Student: What surface does this 90-residue minibinder cover? Its target is a reverse transcriptase from Mycenaceae, possibly just one domain.

The target sequence: MVKTQRHREALNSLLLSTHLLAVEILRYGDHAQPRENDRSKRVCRFCKIDVETPEHALLTCGASPEVVSLRRAFLEKLFIDAPTLRVLMDLLEPIEFFKAIIYERSTIALVAKFAYEVLEVFYETPVVRSAV

The starting binder: SVFRLALRALLRFSPDIRELVLRRLRERYERAKAAGASDDDARRRVIEVMRRIGSAASGSSSDAELPDDFDSFDEFMAYAGEFIPALESQ

Predicted structure:
């Protein structure tokens, strides 16, 4: 049976900023670690260079072979189902393309599944705290 | 025309996304001009993106004729902004 509720919850976490990507979770400290006030230091746990945003995790980061493989399969299906999005991906910035695909009703289930799969990969690795 | 089909394909998206796409087409035109492209070349690059959108939306090998008679990019953008509301009424 399709696990659409888990997929919907993953997508909703990105829309509501309740996800555990570094751009959000490092806004807050805990008793063991101080918060990171400099957004530019909330870097991706895999590439360690770019800010770990939803669009970075889903669309641009190439540092995790598992994420790259998931993204390639997702984009292949996405462009079959909605060929216009191929042109939009070339035209739009990643954050803008992310907005386009999350509000497109015809592909929302595919996007939600992809979001779930990528977040599962990210959540298995701890965030990078800026001890440096 | 391909131009009309491309604009119709954009109606599938929210108004915010449609405006974003039109803004990016303007930026692509302006960036090409800033890099030294002639007005004709800058317009051609935007028209080619519209042609790709129209072809993708049709799902066919449509050979719809590209518009070639805009005197300026501002005319193109005025035409596009006027055309989208008319298509939404269908």

Tutor: It covers a mostly helical patch, with hydrophobic V87, L88, L91 and L92 alongside charged D90, E96 and K99. Every residue we name from 83 upward is the target's, and lower numbers are the binder's. All structures and outcomes here are computed predictions, untested by experiment. Each candidate is compared with the parent, the best design so far.

Student: I17 rests against K99 and A100, while R52 touches V87 and forms a salt bridge with D90. What does I17E/R52E do?

Tutor: It ranks worse, and the binder cannot be placed reliably. Glutamate at 52 would face the like charge of D90, a plausible cause, though losing the hydrophobic I17 may also matter.

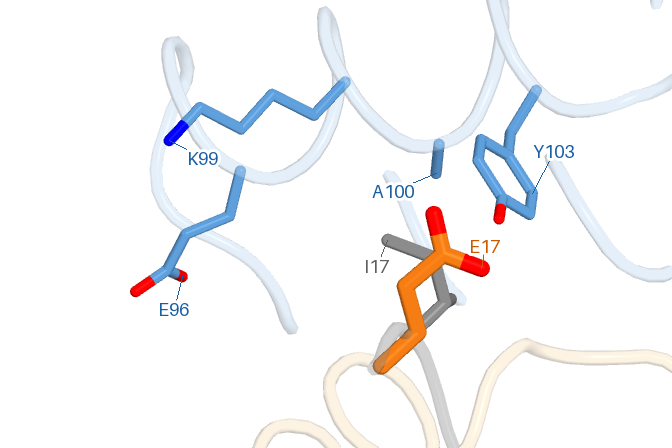
I17E near target E96, K99, A100 and Y103, with the old side chain gray, the new one orange and target residues blue. Only one of the repeated predictions is pictured each time, with dashes for its possible hydrogen bonds; the text counts only contacts that most of the models share.

Student: And V21W/A57E? V21 sits against L88 and L91, and A57 just grazes T84.

Tutor: The pair is predicted to weaken binding, with no dependable placement. Tryptophan may be too bulky beside those leucines, but its effect is not separated from the glutamate's.

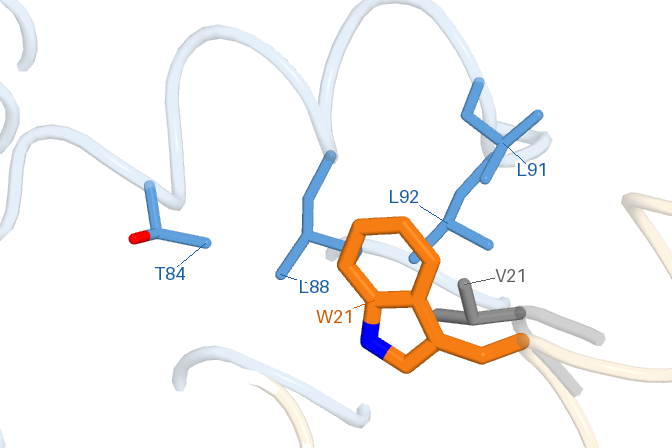
V21W beside target T84, L88, L91 and L92.

Student: In binder helix 2, L20 touches L92 and E96, and L25 touches L91. How does L20F/L25M fare?

Tutor: It ranks better and becomes the parent. F20 lies against E96 and K99, M25 has no lasting target contact, and V49 now reaches L91. The ring may suit the carbon stretches of those charged side chains.

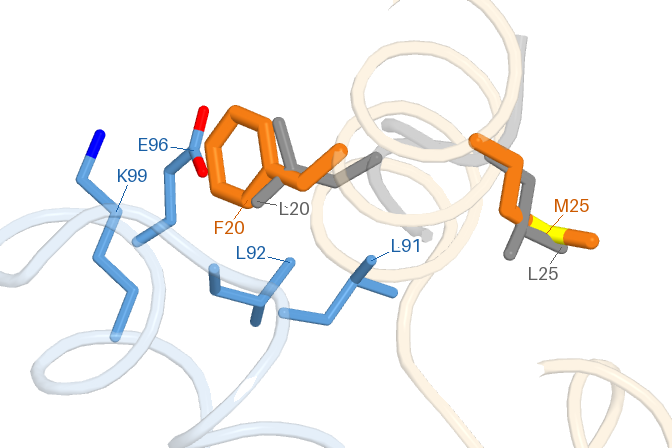
L20F/L25M with target L91, L92, E96 and K99.

Student: What about R23S/R24T/A56P? R23 brushes E96, R24 covers L91 and L92 while pairing with E96, and A56 meets P83 and T84.

Tutor: The modelled interaction gets weaker. S23 and P56 lack steady contacts, and T24 touches E96 without a salt bridge. The binder shifts, bringing F20 onto A100 and Y103 but taking R52 off V87 and D90. Losing both salt bridges probably hurts, and proline may distort helix 3.

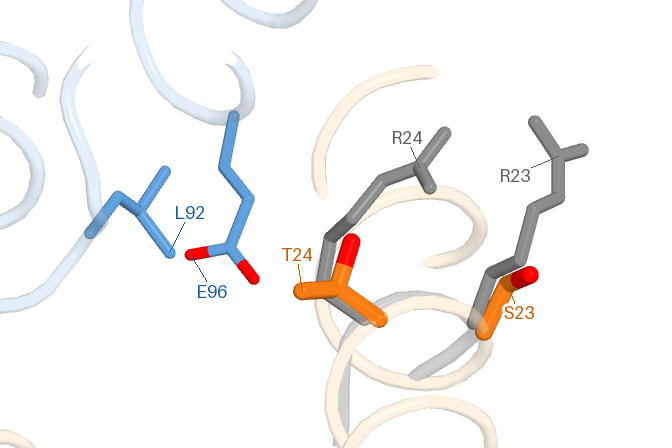
R24T and R23S near target L92 and E96, with the old binder overlaid on the new pose.

Student: F13, in a loop, contacts T84 and L88, and I53 contacts V87. What happens with F13L/I53V?

Tutor: That candidate is inferior by the score, and its position on the target is uncertain. Both side chains shrink, perhaps leaving the hydrophobic interface underfilled.

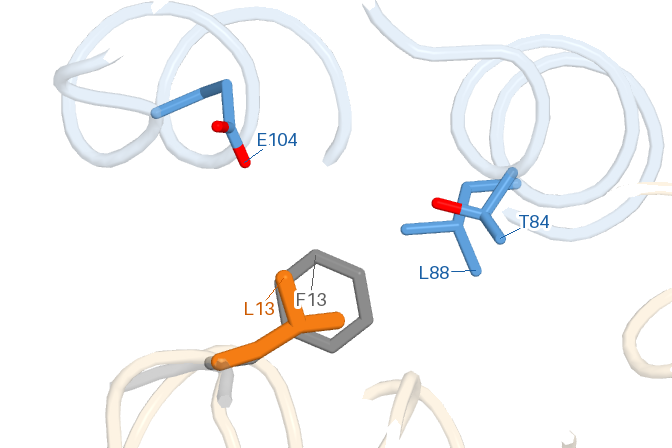
F13L beside target T84, L88 and E104.

Student: Neither R12 nor M25 keeps hold of the target. Does R12S/M25L matter?

Tutor: It is predicted to strengthen binding, and both edits are kept. The restored leucine touches L91 again, suggesting that the earlier gain came from F20 rather than methionine. S12 stays off the target, though it could contribute indirectly.

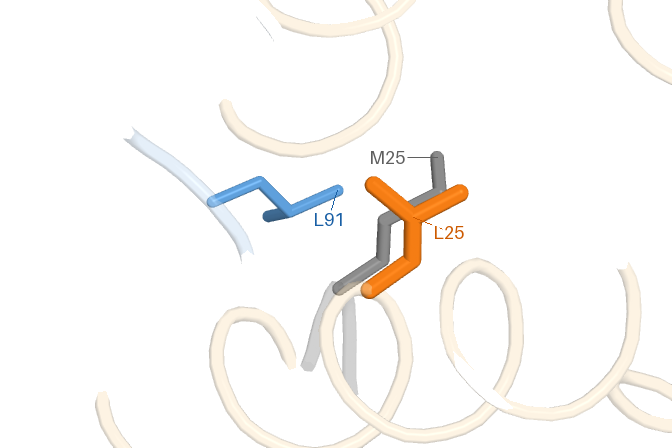
M25L next to target L91.

Student: V21 contacts L88 and L91, and R24 spans L91, L92 and its charge partner E96. How about V21I/R24Y?

Tutor: It ranks far worse. I21 keeps L88 and Y24 touches L92 and E96, but both lose L91, as does L25. The binder moves, gaining a hydrogen bond from S14 to E104 and a salt bridge from D16 to R105. These apparently cannot replace the L91 packing and the E96 bridge.

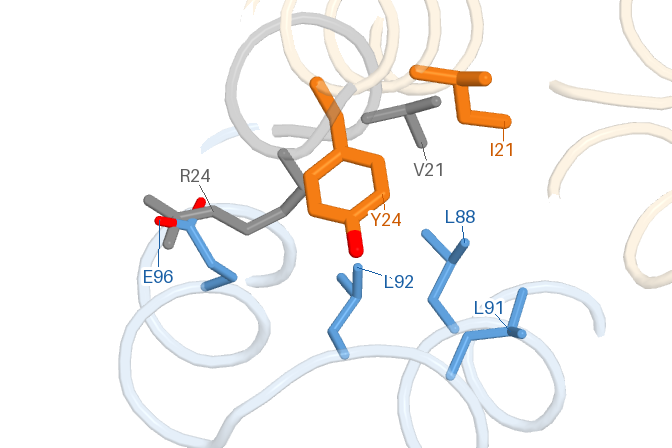
R24Y and V21I with target L88, L91, L92 and E96, the old binder overlaid on the new pose.

Student: What does L25F do alone, given that L25 leans on L91?

Tutor: It is predicted to diminish binding. F25 still meets L91, and the A56 backbone gains a hydrogen bond to T84, but R24 loses its packing against E96. The ring may disturb its neighbour.

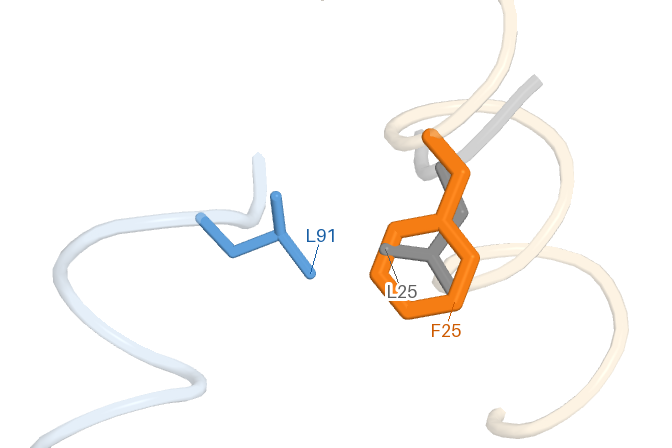
L25F next to target L91.

Student: And A56L, where alanine sits against P83 and T84?

Tutor: By the score, it is inferior. Leucine touches the same residues, so the contacts do not explain the drop. Space there may be tight.

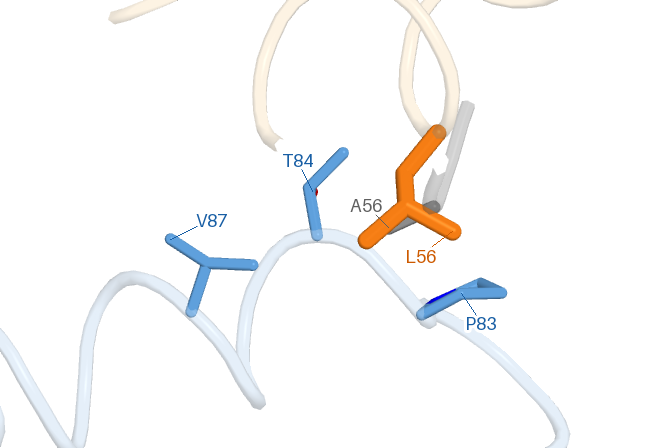
A56L near target P83, T84 and V87.

Student: I17 now touches A100, I53 touches V87, and D74 has no regular target partner. What comes of I17T/I53L/D74E?

Tutor: The modelled interaction gets stronger, making this the parent. T17 keeps A100, L53 reaches T84 as well as V87, and F20 adds L92, while E74 stays off the target. Leucine's shape may fit better, but no edit can be credited alone.

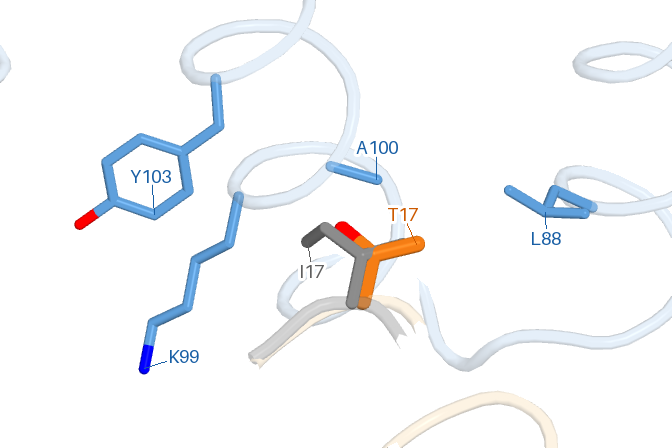
I17T with target L88, K99, A100 and Y103.

Student: With F20 on L92, E96 and K99, and L53 on T84 and V87, how does F20W/L53I compare?

Tutor: It ranks worse. W20 loses L92 and I53 loses T84, so the contacts just gained disappear. Reduced packing at either position could be responsible.

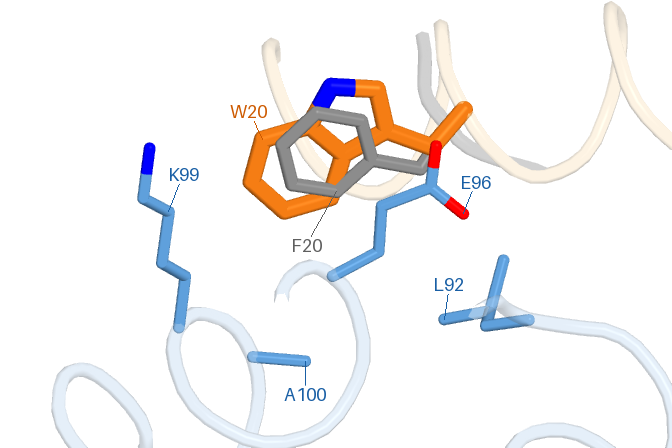
F20W among target L92, E96, K99 and A100.

Student: R24M/L53M changes that same leucine, plus the arginine that covers L91 and L92 and pairs with E96. What follows?

Tutor: The candidate is far inferior by the score, and no trustworthy pose emerges. Methionine is long and hydrophobic but cannot form a salt bridge, which suggests the charge at 24 matters. M53 may share the blame.

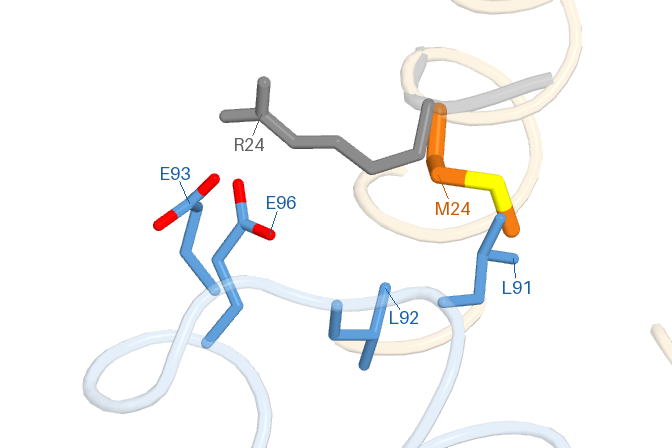
R24M near target L91, L92, E93 and E96, with the variant overlaid on the earlier design's pose.

Student: R18, in helix 2, makes no consistent target contact. What about R18Q?

Tutor: It is superior by the score and is carried forward. Q18 also stays off the target, and F13 loses T84, so the contacts offer no explanation.

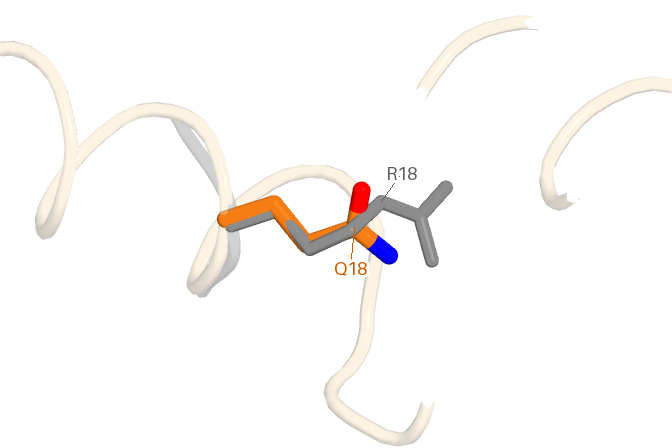
R18Q, with no target residue near enough to draw.

Student: R28 and V49 both rest on L91. How does R28D/V49F turn out?

Tutor: Binding is predicted to weaken. F49 reaches V87 as well as L91, but D28 only skims L91, V21 loses L88 and R24 loses L92. Aspartate may be too short, or the ring may displace its neighbours.

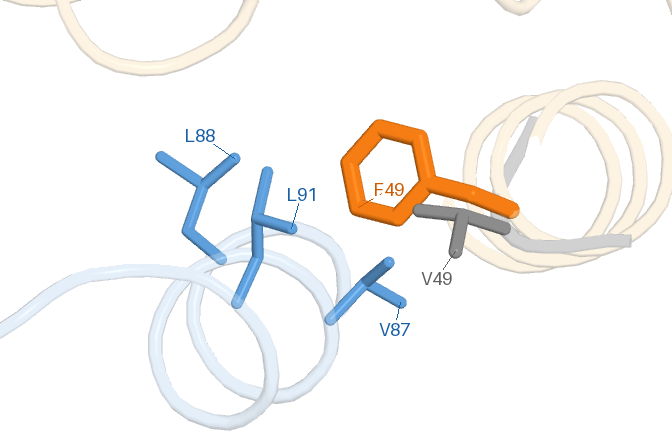
V49F beside target V87, L88 and L91.

Student: F13 touches L88, and F20 lies along E96 and K99. What is the effect of F13Y/F20L?

Tutor: The modelled interaction gets weaker. Y13 forms a hydrogen bond to T84 and touches L85, L88 and E104, while L20 keeps only E96. Losing the ring at 20 may outweigh those additions, or burying the hydroxyl may carry its own cost.

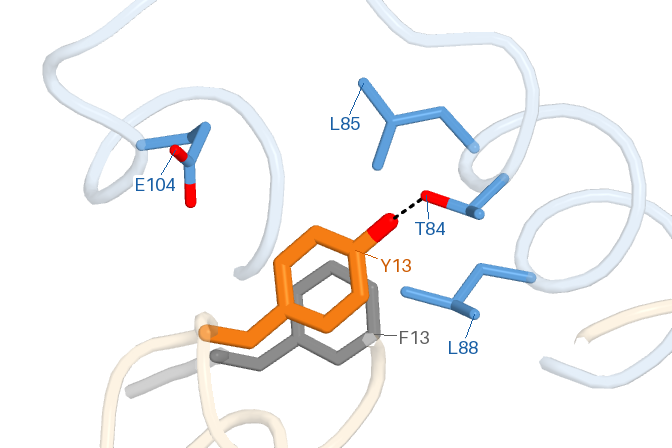
F13Y with target T84, L85, L88 and E104.

Student: And T17K/R24P? T17 sits on A100, and R24 still engages L91, L92 and E96.

Tutor: It ranks far worse, with no reliable pose. Proline removes the salt bridge and probably disrupts helix 2, while lysine may be repelled by K99.

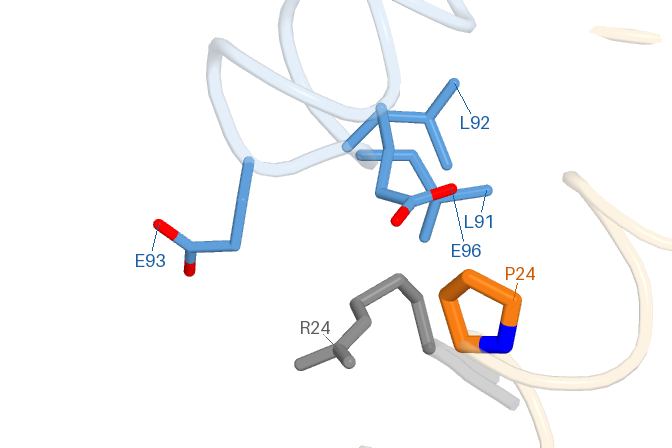
R24P near target L91, L92, E93 and E96.

Student: Which design is best overall?

Tutor: The parent produced by R18Q. It carries R12S/I17T/R18Q/L20F/I53L/D74E, ranks far better than the start and has a confidently predicted interface.

Its sequence: SVFRLALRALLSFSPDTQEFVLRRLRERYERAKAAGASDDDARRRVIEVMRRLGSAASGSSSDAELPDDFDSFEEFMAYAGEFIPALESQ

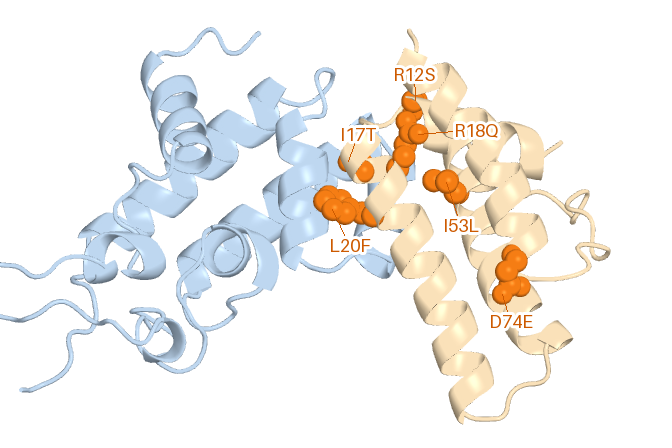
The whole final complex, with the target pale blue, the binder pale orange and side chains that differ from the start as orange spheres.

Student: So what does this target want from a binder?

Tutor: The predictions favor closely fitted hydrophobic packing supported by salt bridges. Binder V21, L25, R28 and V49 gather around target L91, F13 and V21 cover L88, and L53 meets T84 and V87. Arginine suits positions 24 and 52, probably because its long stem packs against hydrophobic residues while its tip pairs with E96 or D90, respectively. The favored design also has phenylalanine at 20 along E96 and K99, threonine at 17 against A100, and a small alanine at 56.

The predictions argue against extra bulk at 25 and 56, each tested alone. From combined edits, and so less certainly, they also discourage replacing R24, reversing the charge at 52, charging position 17, putting tryptophan at 20 or large rings at 21 or 49, and introducing proline into the contacting helices.